# Side-chain substitutions in a minibinder for a PilZ domain-containing protein

The target is a bacterial PilZ domain-containing protein.

Target sequence: MPLTINKTIRPNAIWQEMYLRVREGQRLVMSAEGIWSPEMRPATITWCGANGIEGLLAGDDYLLPGANVGALICRVGSENPPMAAGVYFDLFSPYEGPLFMAMNENPDYQNQAGSIQAQIILFER

Starting binder sequence: MSEEAKSLRKQIKEVLKELAKLYAEAGKIMVSKKSTGADIAEVARQISAAEKRLRQLALQLVEAQ

All structures and binding outcomes here are computed, and none has been measured experimentally.

## A44L

Binder A44, in helix 2, has no steady target contact. How would you characterise the effect of leucine here?

Predicted binding improves greatly. L44 brushes target I35, so extra reach may help, though so light a contact hardly explains so large a gain. This design becomes the parent sequence, the basis for further substitutions and comparisons.

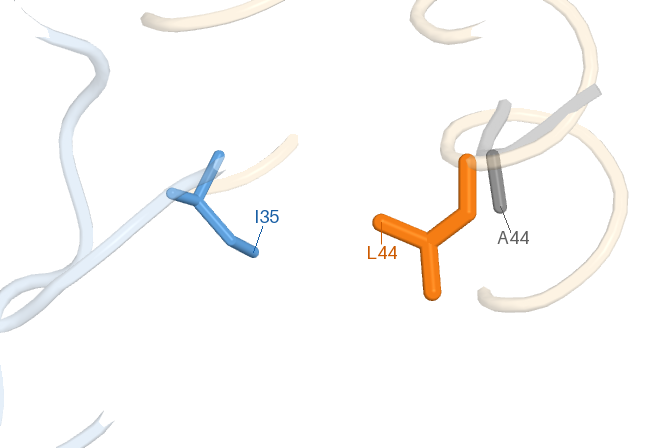
A44L beside target I35, with the old side chain gray, the new one orange and target residues blue. Each close-up shows one of several predicted models, with close polar atoms joined by dashes; only those that persist from model to model count as bonds in the text.

## Q65D

The binder's C-terminal Q65 hydrogen-bonds to target R27. What affinity change do you expect from aspartate?

An increase is predicted. D65 forms a salt bridge with that arginine, suggesting that an opposite charge suits it better than a neutral amide. Q65D joins the parent sequence.

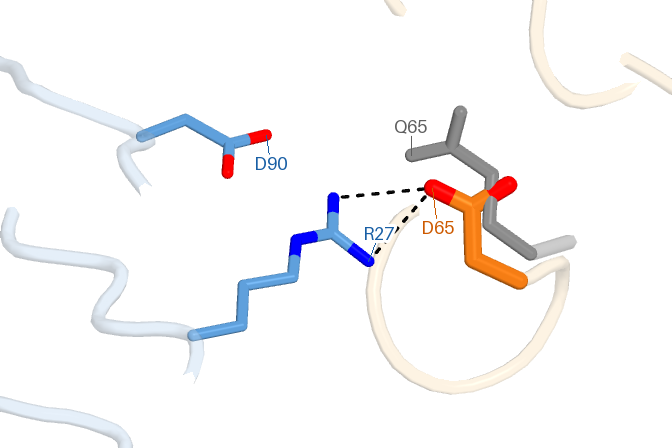
Q65D with target R27 and D90.

## A58G

Binder A58, in helix 2, grazes target V29, S31, Y88, Q119 and I121. Does glycine undermine what the parent sequence does well?

Yes, modelled binding weakens. G58 has no steady contact, and binder L54 and L59 lose target S31 and Q119, respectively. Removing the methyl group probably loosens both packing and helix, so alanine stays.

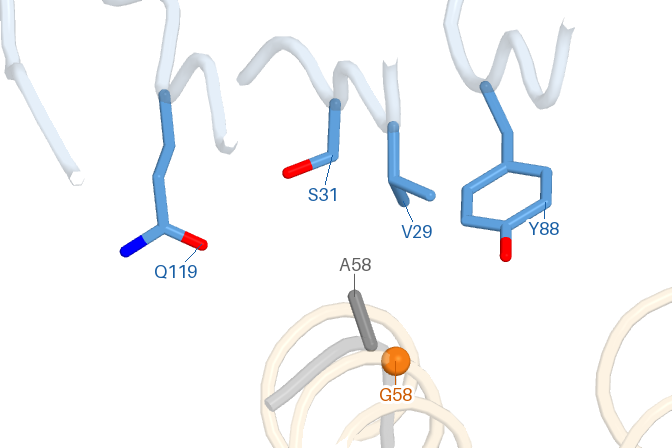
A58G with target V29, S31, Y88 and Q119.

## L19V

In helix 1, binder L19 lightly touches target V87. Would valine make binding weaker or stronger?

Much weaker, the prediction says. V19 actually sits more firmly against target V87, but binder M30 loses target I35 and binder L54 loses target S31. The shorter, beta-branched side chain may disturb how the helices sit. Leucine stays.

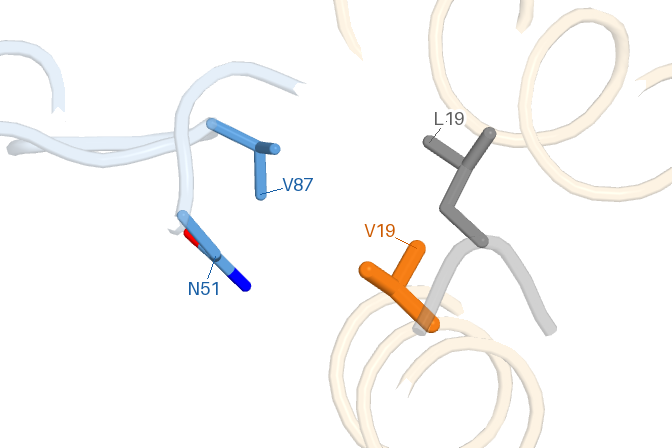
L19V with target N51 and V87.

## M30E

Binder M30, in helix 1, rests against target I35 and W47. Would you rate glutamate positive, negative or null for affinity?

Null, by prediction. E30 only skims target I45 and W47, so the methionine's closer packing appears dispensable. The parent sequence is unchanged.

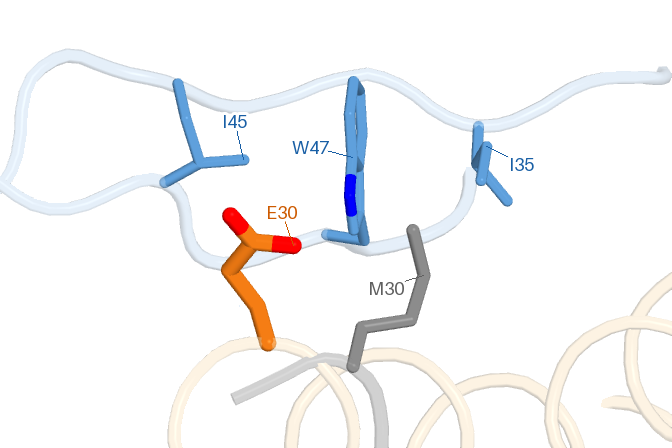
M30E with target I35, I45 and W47.

## G27V

Binder G27, in helix 1, just reaches target W47. Is it true or false that valine changes binding very little?

False: computed binding deteriorates. V27 finds no steady partner, binder Y23 loses target I35 and G49, and binder L16 loses target V87. Added bulk may displace helix 1, and glycine stays.

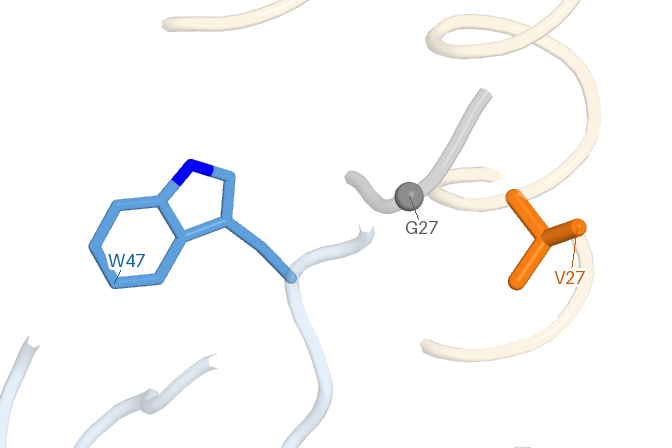
G27V with target W47.

## L59Q

Binder L59, in helix 2, lies against target Q119. How would you describe the effect of glutamine?

Predicted binding is essentially unaltered. Q59 hydrogen-bonds to the same target residue, apparently an even trade for nonpolar contact. The parent sequence keeps leucine.

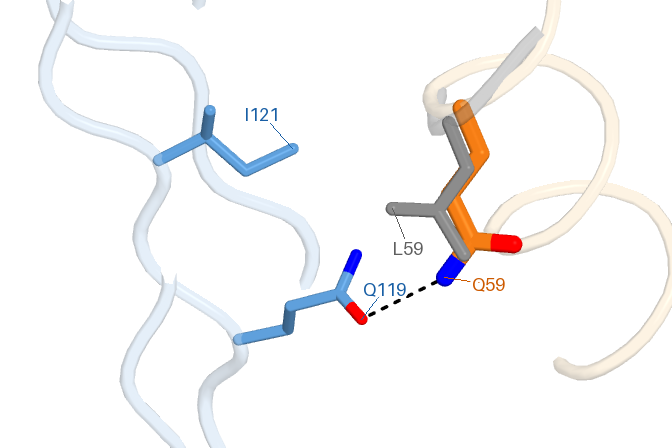
L59Q with target Q119 and I121.

## L54Y

Binder L54, in helix 2, nestles against target strand residues S31 and Y88. What should tyrosine do to affinity?

A large decrease is predicted. The binder adopts a different pose, with Y54 only brushing target N51. The aromatic ring probably cannot fit the space leucine occupies, and the design is set aside.

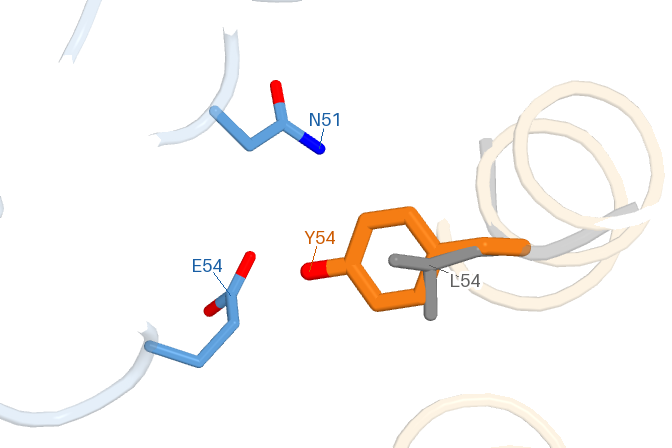
L54Y with target N51 and E54, the earlier binder laid onto the variant's pose.

## Y23V

Binder Y23, in helix 1, contacts target loop residues I35, G49 and V87. Does valine compromise the parent sequence's hold on the target?

Yes, severely, in the prediction. This design cannot be placed reliably, so its contacts are unknown. Valine is presumably too short to span the surface covered by the ring. Tyrosine stays.

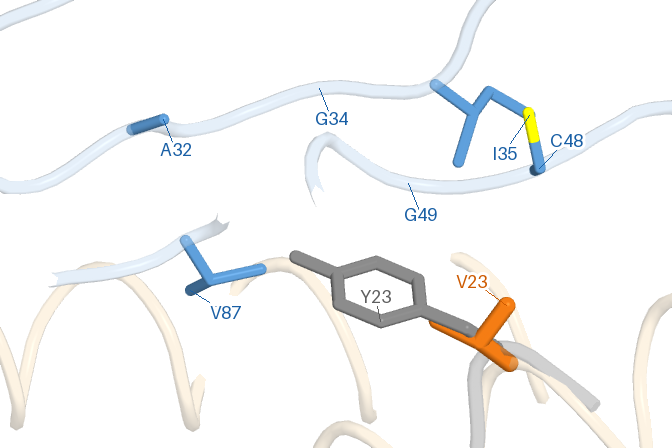
Y23V laid onto the earlier design's pose, with target residues including I35, G49 and V87.

## L16R

Binder L16, in helix 1, sits against target V87 and Y88. Would an arginine design bind more weakly or more strongly?

Far more weakly, as modelled. R16 retains only target Y88, while binder Y23 loses target I35 and V87. A long, charged side chain seems ill suited to this hydrophobic patch, so leucine stays.

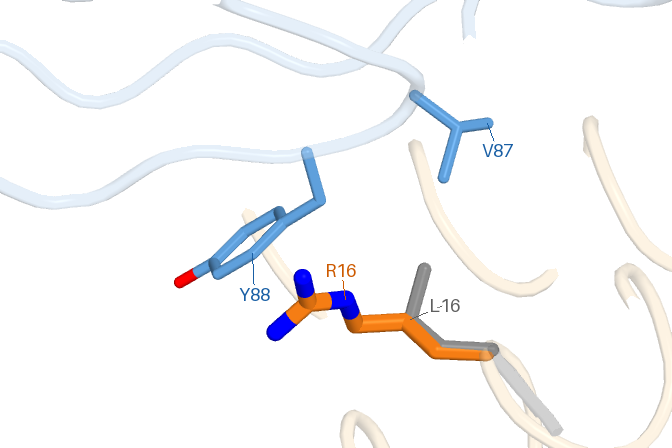
L16R with target V87 and Y88.

## R55S

Binder R55, in helix 2, lies along target E33 and Q119, forming a salt bridge with the glutamate. Is serine positive, negative or null for affinity?

Negative, by prediction. S55 hydrogen-bonds to target Q119, but this apparently cannot replace arginine's reach and charge. Arginine stays.

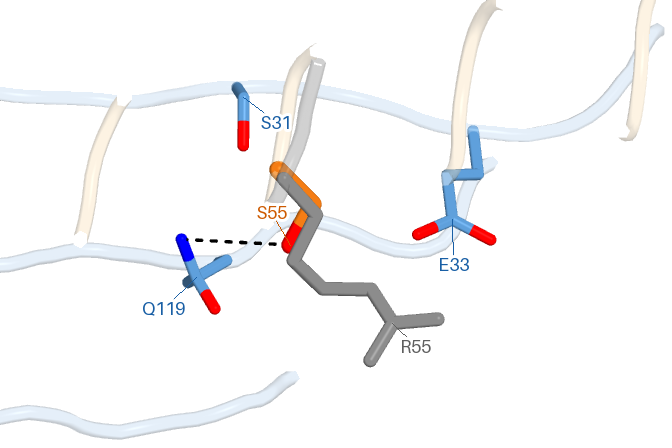
R55S with target S31, E33 and Q119.

## E51V

Binder E51, in helix 2, hydrogen-bonds to the backbone of target G34 and presses against target E33, another acid. True or false: does valine leave binding much as it is?

False: predicted binding improves. V51 keeps the contact with target E33, probably with the repulsion relieved. Binder Y23, S48 and R55 gain hydrogen bonds to the target's G34 backbone, E33 and S31, respectively. Some contacts disappear, including binder R9's salt bridge to target D90. E51V joins the parent sequence.

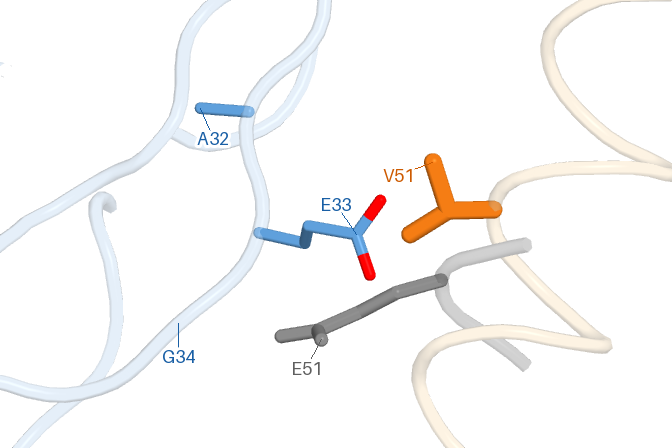
E51V with target A32, E33 and G34.

## L44R

Binder L44 now rests against target I35. How would you characterise a change to arginine?

Computed binding is about the same, although binder R55 loses its salt bridge to target E33. R44 still meets target I35, suggesting that its long aliphatic stem supplies the reach that leucine has and alanine lacks. Leucine stays.

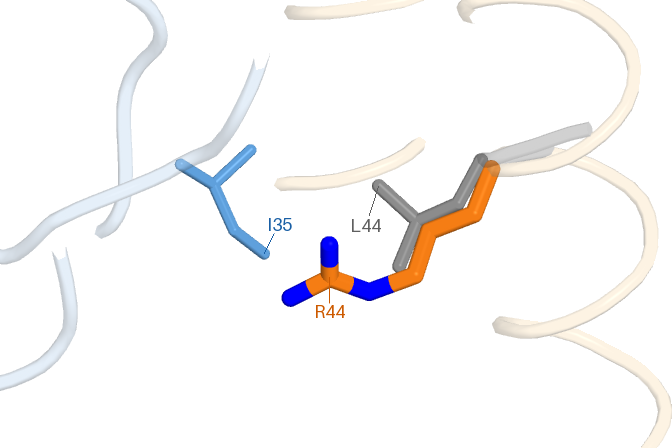
L44R with target I35.

## R55S alongside V51

In the current parent sequence, binder R55 hydrogen-bonds to target S31, pairs with target E33 and touches target Q119. What affinity change do you expect from serine now?

A large decrease is predicted, and no reliable binding arrangement emerges. The penalty is steeper than before, perhaps because the interface relies more on this arginine after E51V. Arginine again stays.

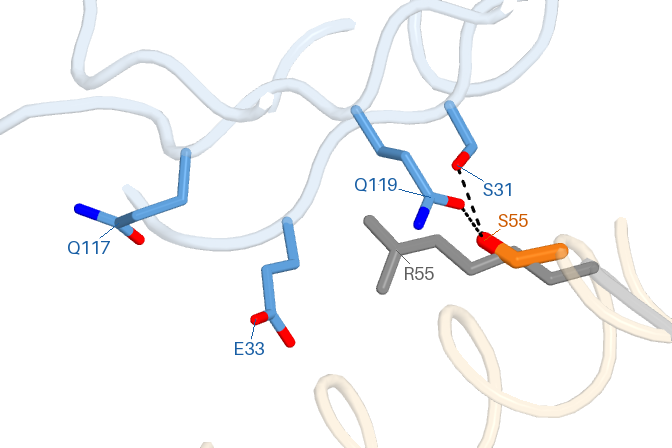
R55S with target S31, E33, Q117 and Q119.

## A58P

Binder A58 now sits against target Y88. Does proline undermine the parent sequence?

Yes, expected binding falls sharply. P58 meets target V29 instead, and binder V31 loses target I45. Proline lacks the amide hydrogen needed for helical hydrogen bonding, so, like glycine, it probably unsettles helix 2. Alanine stays.

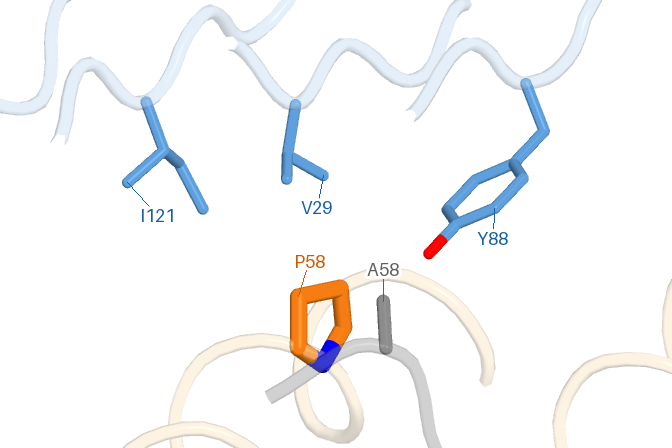
A58P with target V29, Y88 and I121.

## I40K

Binder I40, in helix 2, makes only glancing contact with target I35. Would lysine weaken binding or strengthen it?

Probably neither, as the predictions are roughly equal. K40 has no steady target contact, suggesting that this position contributes little. The substitution is not carried forward.

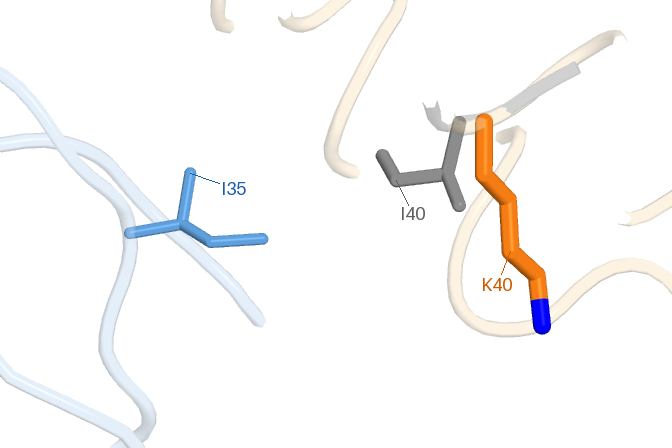
I40K with target I35.

## V62D

Near the end of helix 2, binder V62 leans on target R27 and F123. Would you rate aspartate positive, negative or null?

Strongly negative, by prediction. D62 still touches target F123 and forms a salt bridge with target R27, but binder D65 loses its own. The likely cost is putting charge against an aromatic ring while merely exchanging salt bridges. Valine stays.

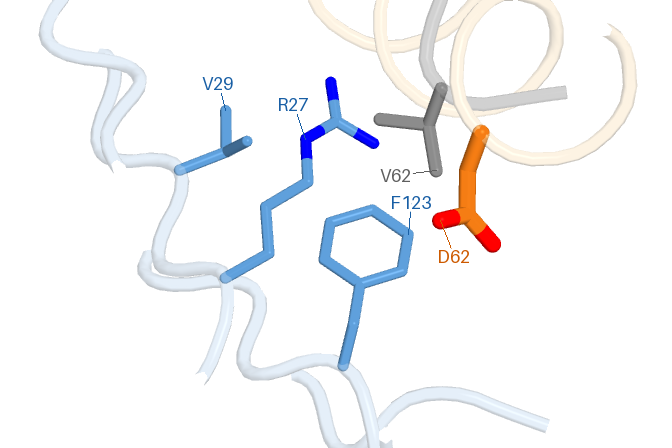
V62D with target R27, V29 and F123.

## D65E

Binder D65 lies against target R27 and forms a salt bridge with it. Is it true or false that glutamate changes binding very little?

True, as modelled. E65 keeps the salt bridge, so charge seems to matter more than length here. Aspartate stays.

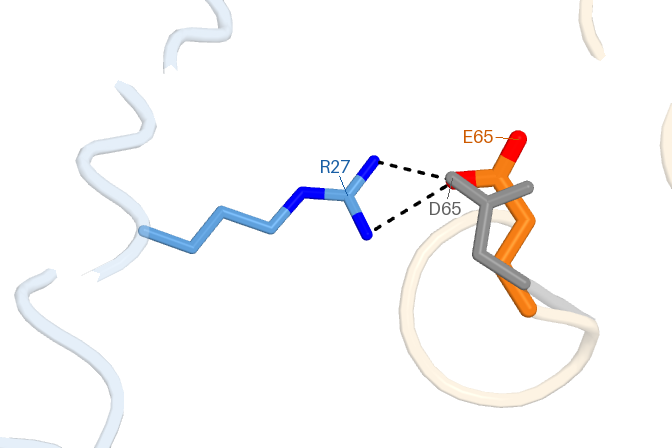
D65E with target R27.

## What this target wants from a binder

The best design overall is A44L+Q65D+E51V. It is predicted to bind far better than the start, with a confidently modelled interface.

Final sequence: MSEEAKSLRKQIKEVLKELAKLYAEAGKIMVSKKSTGADIAEVLRQISAAVKRLRQLALQLVEAD

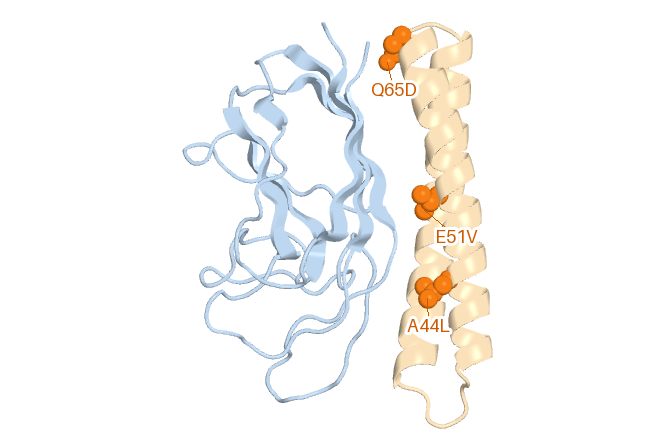
The final complex, with the target pale blue, the binder pale orange and the side chains of A44L+Q65D+E51V as orange spheres.

On binder helix 1, the predictions favor hydrophobic L16 against target Y88 and aromatic Y23 across target I35, G49 and V87. They prefer L19 and G27 to valine, probably because these preserve the surrounding packing.

On binder helix 2, they favor a side chain at 44 long enough to reach target I35, and uncharged V51 and positive R55 beside target E33. Binder L54 and small, helix-friendly A58 suit target Y88, while nonpolar V62 suits target F123. At the binder's tip, either acid at 65 pairs with target R27. Binder positions 30, 40 and 59 tolerate the polar substitutions tried.

The predictions argue against arginine at binder position 16, a short side chain at 23 or 55, an acid at 51 or 62, a bulky ring at 54, and helix breakers at 58.